Interviewer: The target is a DUF1858 domain-containing protein from Candidatus Woesearchaeota.

Its sequence is: MKLTKDMLIADIVNDYPYLAEYIMDLGVHCIGCGAAMFETLEQGFLGHGMSDDEIDTIIIELNKIISDHEKK

The starting minibinder is: SPFTVEEMIALHERVMAKLVPQLSERNQRRVEQARREIYDRRIREIRRRGGGAENRQEAAEFFSSFFESVLDLLREDRRQ

Co-folded model of the target and the binder:
């Protein structure tokens, strides 16, 4: 809901800075790819071998983290 | 359409403002040193070269590399 796969990675980190470590832990495959910051979450993960189903699962998980963070 | 050079700079600066305070003091100083030695000069060059597609691509690559380096420092800090 709040985070969608068509959001830029840079905008996600700007709007949800606490997600930076979770995005790194999900294995950001964009080190050395040259444009990760200006890619959407979908582009970054598809370009580095994740399936659509894996990306959908990640989006659900990230939105759960956002929801839990906002309840604090 | 692709980001303009000024849009990339503005977004990169906003993101760095969110990430750098999460770093250790030592790594904040390393990032500030890299800003003075490399980043600020590169910004001036990117602005001077203008809005052509090649310059925009090279700018995106530079900003992403800098962004990824800061993320690596954050991971380094979290390990110890």
């Amino acid at each position: 809901m709040k985070l969608t796969k068509d959001m830029l990675i840079a905008d996600i980190v700007n709007d949800y800075p606490y997600l930076a470590e979770y995005i790194m832990d999900l294995g950001v495959h964009c080190i050395g790819c040259g444009a990760a910051m200006f890619e959407t979450l979908e582009q970054g993960f598809l370009g580095h071998g994740m399936s659509d189903d894996e990306i959908d699962t990640i989006i659900i998980e990230l939105n759960k983290i956002i929801s839990d963070h906002e309840k604090k | 359409s692709p980001f303009t050079v000024e849009e990339m700079i503005a977004l990169h600066e906003r993101v760095m403002a969110k990430l750098v305070p999460q770093l250790s003091e030592r790594n904040q100083r390393r990032v500030e040193q890299a800003r003075r030695e490399i980043y600020d000069r590169r910004i001036r060059e990117i602005r001077r070269r203008g809005g052509g597609a090649e310059n925009r691509q090279e700018a995106a690559e530079f900003f992403s590399s800098f962004f990824e380096s800061v993320l690596d420092l954050l991971r380094e800090d979290r390990r110890q």

Designer: Every structure and binding outcome here is a prediction, and nothing is measured.

Interviewer: With the start as our reference, is the binder mutant F3V, K18T, A60Y worse at binding?

Designer: Yes, it is predicted to be worse. Y60 keeps target F38 and adds A35, but V3 loses the contacts F3 makes with target L8 and F38. T18 reaches target P17 but no longer N14. The shortened side chains may outweigh the gain, though their effects can't be separated.

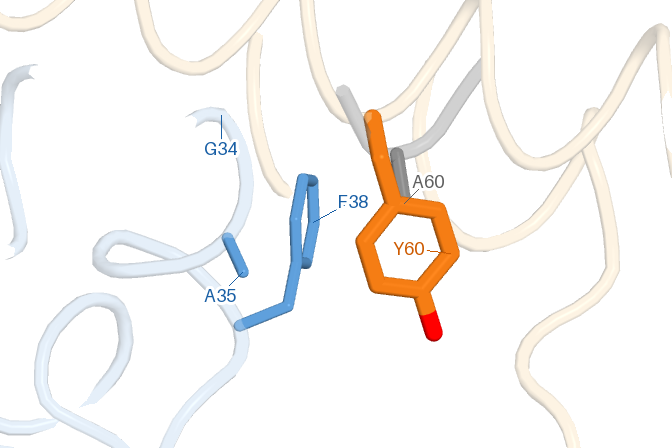
A60Y is shown with the old side chain in gray, the new one in orange, and target G34, A35 and F38 in blue. Dashes in these pictures mark polar contacts in a single prediction; the discussion ignores those that don't recur across predictions.

Interviewer: Were the binder to carry M8W, L11S and L74V, how would it fare?

Designer: Likely far worse than the reference, with no reliable placement on the target. In the reference's first helix, M8 and L11 both lie against target F38, and L11 also meets target A10, while binder L74 hardly makes contact. Disturbing the hydrophobic cover around F38 is a plausible cause.

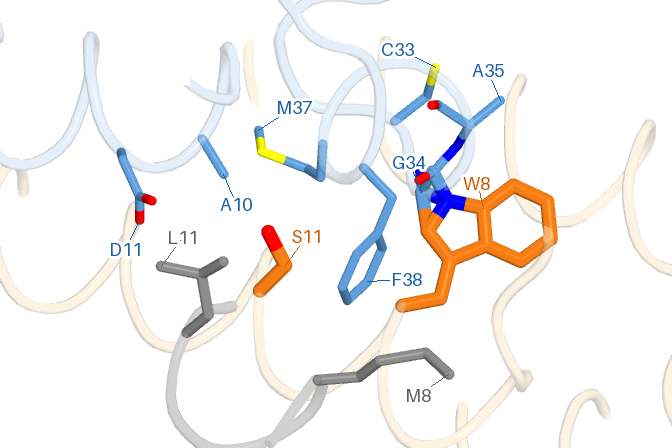
L11S and M8W are shown near target A10, D11, M37 and F38.

Interviewer: Do R14H, E61S and E68I cost us anything in binding?

Designer: Yes, predicted binding drops. H14 gains a hydrogen bond to target N14, and S61 a backbone one to target G34. However, position 68 trades target I31 and G32 for M24, and binder K18 and Q22 both lose target P17. New hydrogen bonds don't guarantee a better interface.

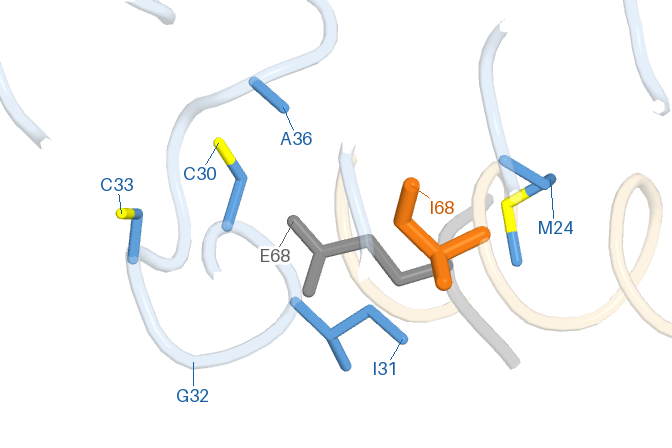
E68I is shown with target M24, I31 and G32.

Interviewer: Is the R75K mutant a stronger binder than the reference?

Designer: No, the two are predicted to be equivalent. R75, in the binder's third helix, rests on target M24 and hydrogen-bonds to its backbone. Lysine instead touches target E21 and forms a salt bridge with D25, apparently an even exchange. The reference keeps its arginine.

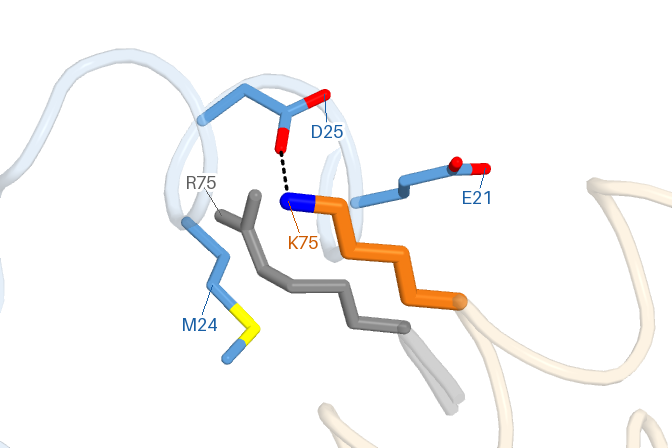
R75K is shown beside target E21, M24 and D25.

Interviewer: Could M8K, R14H and K18Y weaken the interaction?

Designer: Yes, they likely weaken it greatly, and no dependable bound arrangement emerges. A charge replaces the methionine against target F38, and a bulky ring replaces the lysine along target N14 and P17. Either could be harmful. Binder R14 only grazes target N14 to begin with.

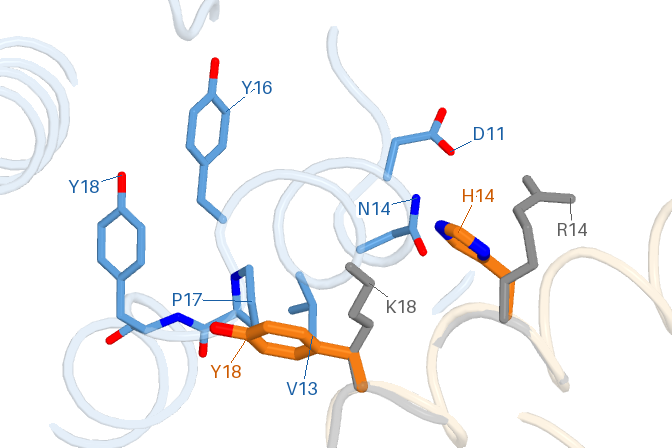
K18Y and R14H are laid onto the reference's pose near target N14 and P17.

Interviewer: Is V15K alone worse at binding than the reference?

Designer: Yes, far worse in the prediction, which finds no convincing way to dock it. Binder V15 sits among target A10, V13 and M37. That hydrophobic patch suits a small, branched side chain, and probably offers neither room for lysine nor a partner for its charge.

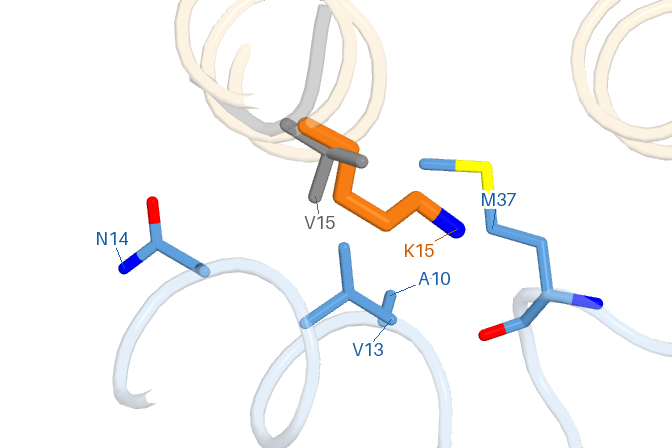
V15K is laid onto the reference's pose among target A10, V13, N14 and M37.

Interviewer: How would the binder fare with E68R?

Designer: Likely on par with the reference. E68 touches target I31 and hydrogen-bonds to the backbone of target G32. Arginine gives up that bond, keeps I31 and adds target M24. Tolerating a charge reversal suggests that charge matters little here.

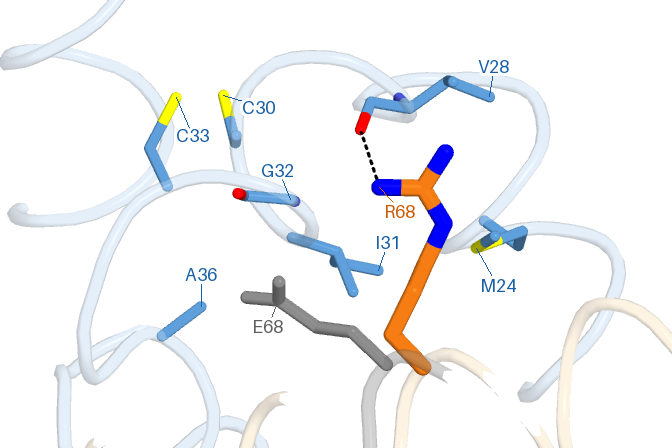
E68R is shown near target M24, I31 and G32.

Interviewer: Does F63L cost us any binding?

Designer: No, it is predicted to gain binding, and it becomes the reference. Both side chains reach from the third helix to target F38. With leucine, binder F3 loses F38, while binder V15 gains contact with target N14 and binder K18 hydrogen-bonds to that residue's backbone. Perhaps the smaller side chain lets the first helix settle more favorably.

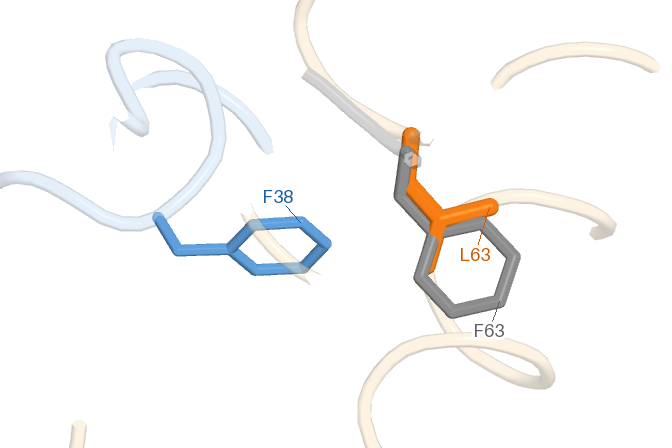
F63L is shown against target F38.

Interviewer: With F63L carried forward, does adding S64F, E68K and L71M make a stronger binder?

Designer: No, the modelled binding is far weaker. S64 hydrogen-bonds to the backbone of target M37, whereas phenylalanine loses that bond and meets target M24, G34 and A36. K68 reaches target M24, and M71 leaves it for target A20 and E21. Binder H12 and Q22 also lose contacts. Bulk at 64 may displace the helices, but that change isn't isolated.

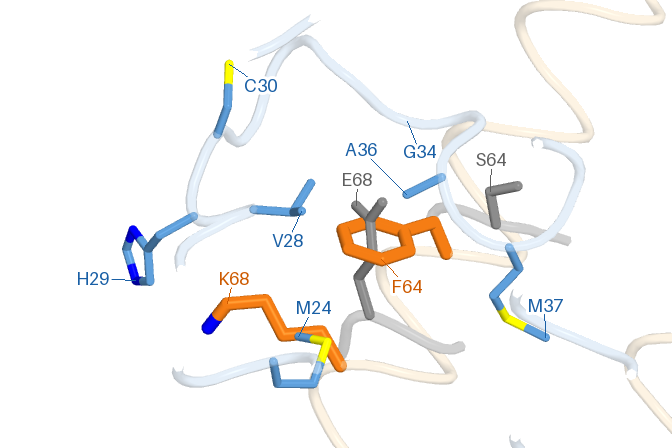
S64F and E68K are shown with target M24, G34, A36 and M37.

Interviewer: Could Q22M, L71V and L74M weaken the interaction?

Designer: Unlikely; they are expected to strengthen it, and all three join F63L in the reference. M22 replaces a hydrogen bond to the backbone of target P17 with packing, and binder L19 now meets that proline too. V71 touches target A20, E21 and M24, where leucine meets only M24. M74 turns a glancing contact with target E21 into a steady one. Some packing by binder F67, R75 and R78 is lost, but the overall fit seems better. The credit belongs to the group.

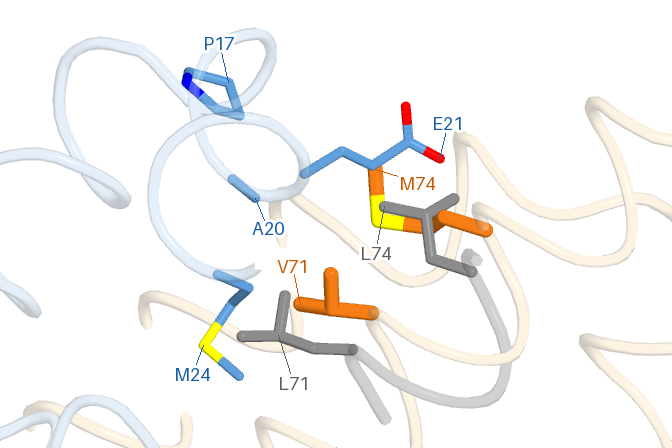
L71V and L74M are shown with target P17, A20, E21 and M24.

Interviewer: Is the V71R mutant worse at binding than this new reference?

Designer: Yes, it is predicted to be far worse. Arginine keeps target M24 but loses A20 and E21. Binder A60 also leaves target F38, and binder R75 stops packing on target E21. Despite the acid nearby, this site appears too tight for a long, charged side chain.

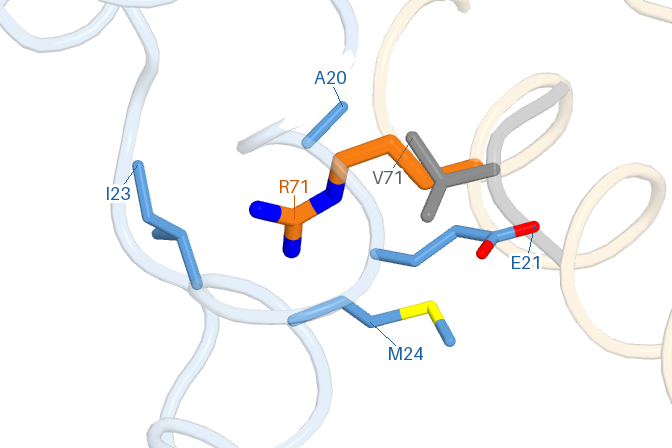
V71R is shown beside target A20, E21 and M24.

Interviewer: Were the binder to carry L11E, M74R and R75M, how would it compare?

Designer: Likely worse than the reference. E11 retains leucine's contacts with target A10 and F38 and hydrogen-bonds to the backbone of target D11, but sits close to that residue's negative charge. R74 gains a salt bridge with target E21, while M75 loses one with target D25. Repulsion at position 11 is a reasonable suspect.

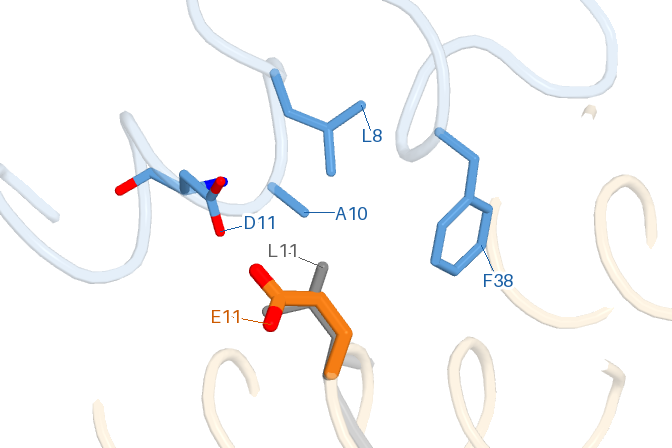
L11E is shown with target L8, A10, D11 and F38.

Interviewer: Do L11I, A60G and F67Y cost us anything?

Designer: No, predicted binding holds, though the reference stays as it is. I11 keeps target F38 but loses A10, and G60 only brushes F38. Y67 keeps target V13 and M37 but loses M24. These fairly conservative changes seem to preserve enough of the hydrophobic surface.

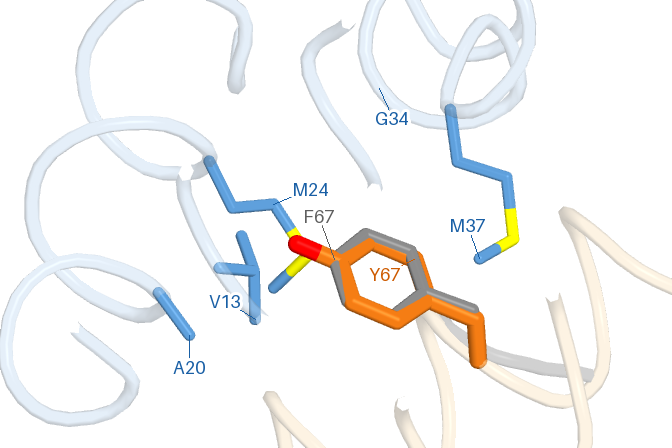
F67Y is shown near target V13, M24 and M37.

Interviewer: Is the E58A mutant a stronger binder?

Designer: No, it is computed to be equivalent. Position 58 is in the third helix, but neither glutamate nor alanine makes lasting contact with the target, so there is presumably little to gain or lose.

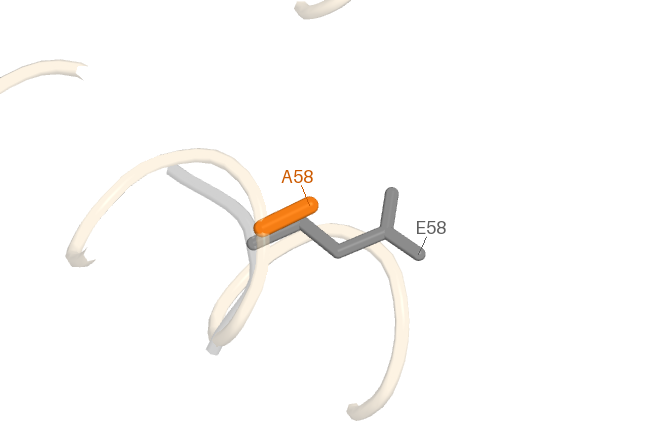
E58A is shown with no target residue close enough to draw.

Interviewer: Could K18H weaken the interaction?

Designer: Yes, it likely does. Lysine hydrogen-bonds to the backbone of target N14 and lies against target P17. Histidine keeps both interactions and adds packing and another hydrogen bond with N14, so the contacts don't explain the loss.

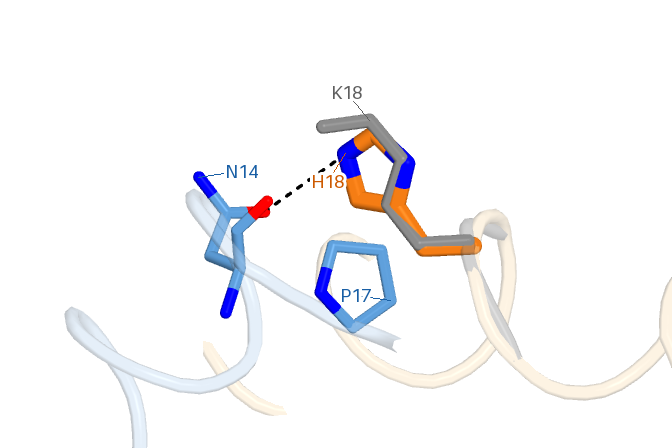
K18H is shown beside target N14 and P17.

Interviewer: Is E68K by itself worse at binding than the reference?

Designer: No, the predictions are comparable. E68 touches target M24 in this reference, and lysine has no persistent contact, so that interaction looks dispensable. This points toward S64F or L71M in the earlier mutant containing E68K, although the background differs.

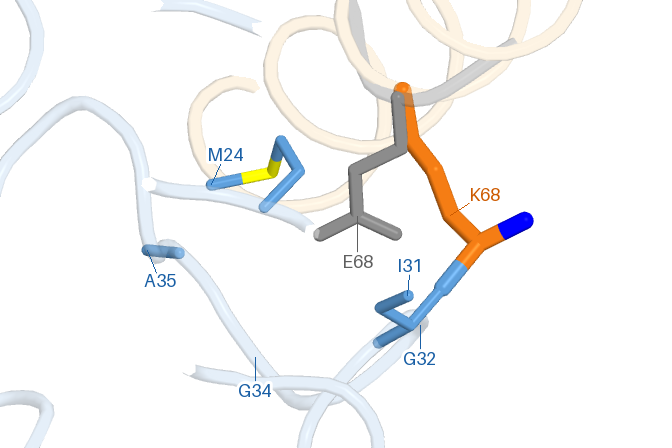
E68K is shown near target M24, I31 and G32.

Interviewer: How would the binder fare with K18Y alone?

Designer: Likely far worse, and its position on the target becomes uncertain. A rigid ring may fit poorly where flexible lysine runs along target N14 and P17, which agrees with the histidine result. This change could also account for the earlier loss alongside M8K and R14H, without clearing those two.

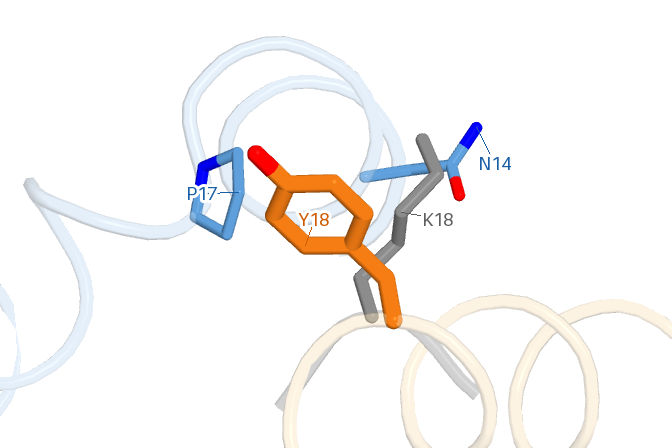
K18Y is laid onto the reference's pose beside target N14 and P17.

Interviewer: Do L19Y, S64V and M74N cost us binding?

Designer: Yes, a loss is predicted. Y19 keeps target P17 but exchanges V13 for A20. V64 touches target A36 and F38 but lacks serine's hydrogen bond to target M37, and N74 lets go of target E21. Binder K18 also loses its backbone bond to target N14. Any of these could contribute.

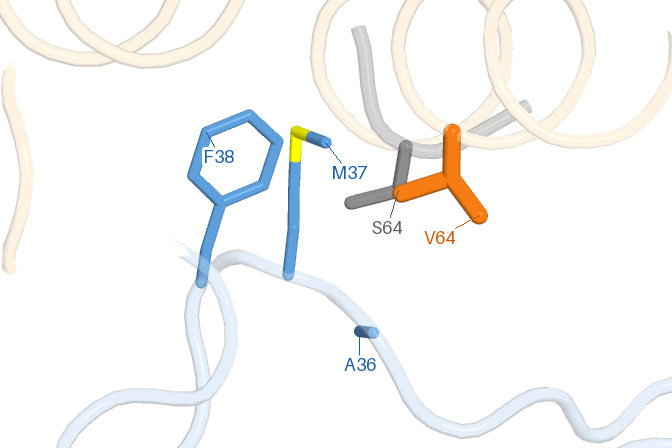
S64V is shown with target A36, M37 and F38.

Interviewer: Is the R75H mutant a stronger binder than the reference?

Designer: No, it is expected to be equivalent. Arginine lies against target E21 and forms a salt bridge with target D25, while histidine has just a backbone hydrogen bond to E21. The salt bridge therefore appears optional.

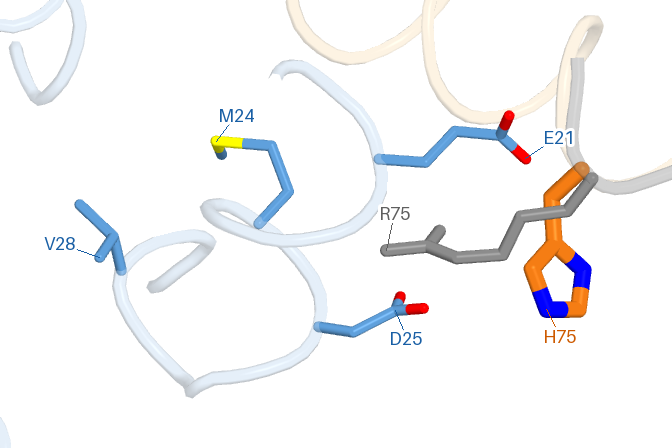
R75H is shown near target E21, M24 and D25.

Interviewer: Which design ranks best overall?

Designer: The one carrying Q22M, F63L, L71V and L74M, which is predicted to bind far better than the start, with a confidently modelled interface.

Its sequence is: SPFTVEEMIALHERVMAKLVPMLSERNQRRVEQARREIYDRRIREIRRRGGGAENRQEAAEFLSSFFESVVDLMREDRRQ

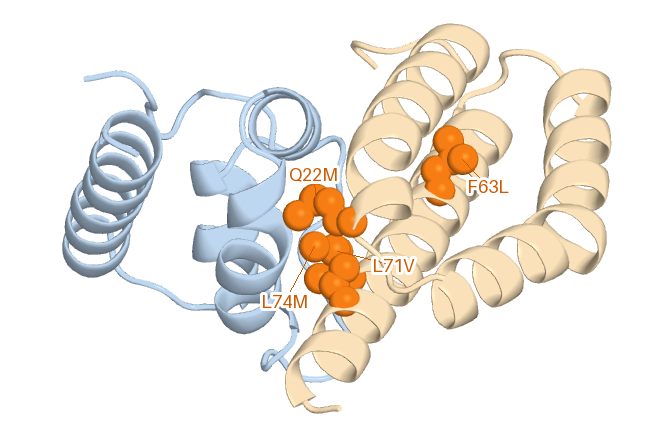
The whole final complex is shown with the target in pale blue, the binder in pale orange, and the side chains that differ from the start as orange spheres.

Interviewer: What does this target want from a binder?

Designer: The predictions favor a mostly hydrophobic face formed by the binder's first and third helices. Binder M8, L11, A60 and L63 surround target F38, with leucine preferred over phenylalanine at 63. Binder V15 and F67 cover target V13 and M37. Binder L19 and M22 meet target P17, while V71 and M74 lie along the target helix bearing A20, E21 and M24. The methionines at 22 and 74 and the valine at 71 are favored as a set.

Among the binder's polar residues, the predictions favor lysine at 18, hydrogen-bonded to the backbone of target N14. A small serine at 64, bonded to the backbone of target M37, also looks worth keeping, though that evidence comes from combined changes. Binder R75 and R78 pair with target D25 and E21, but position 75 tolerates substitution, as do 58 and 68.

The clearest things to avoid are long, charged side chains at binder positions 15 and 71, and rings at 18. More tentatively, the predictions argue against an acid at binder position 11 beside target D11, and against bulk at 64.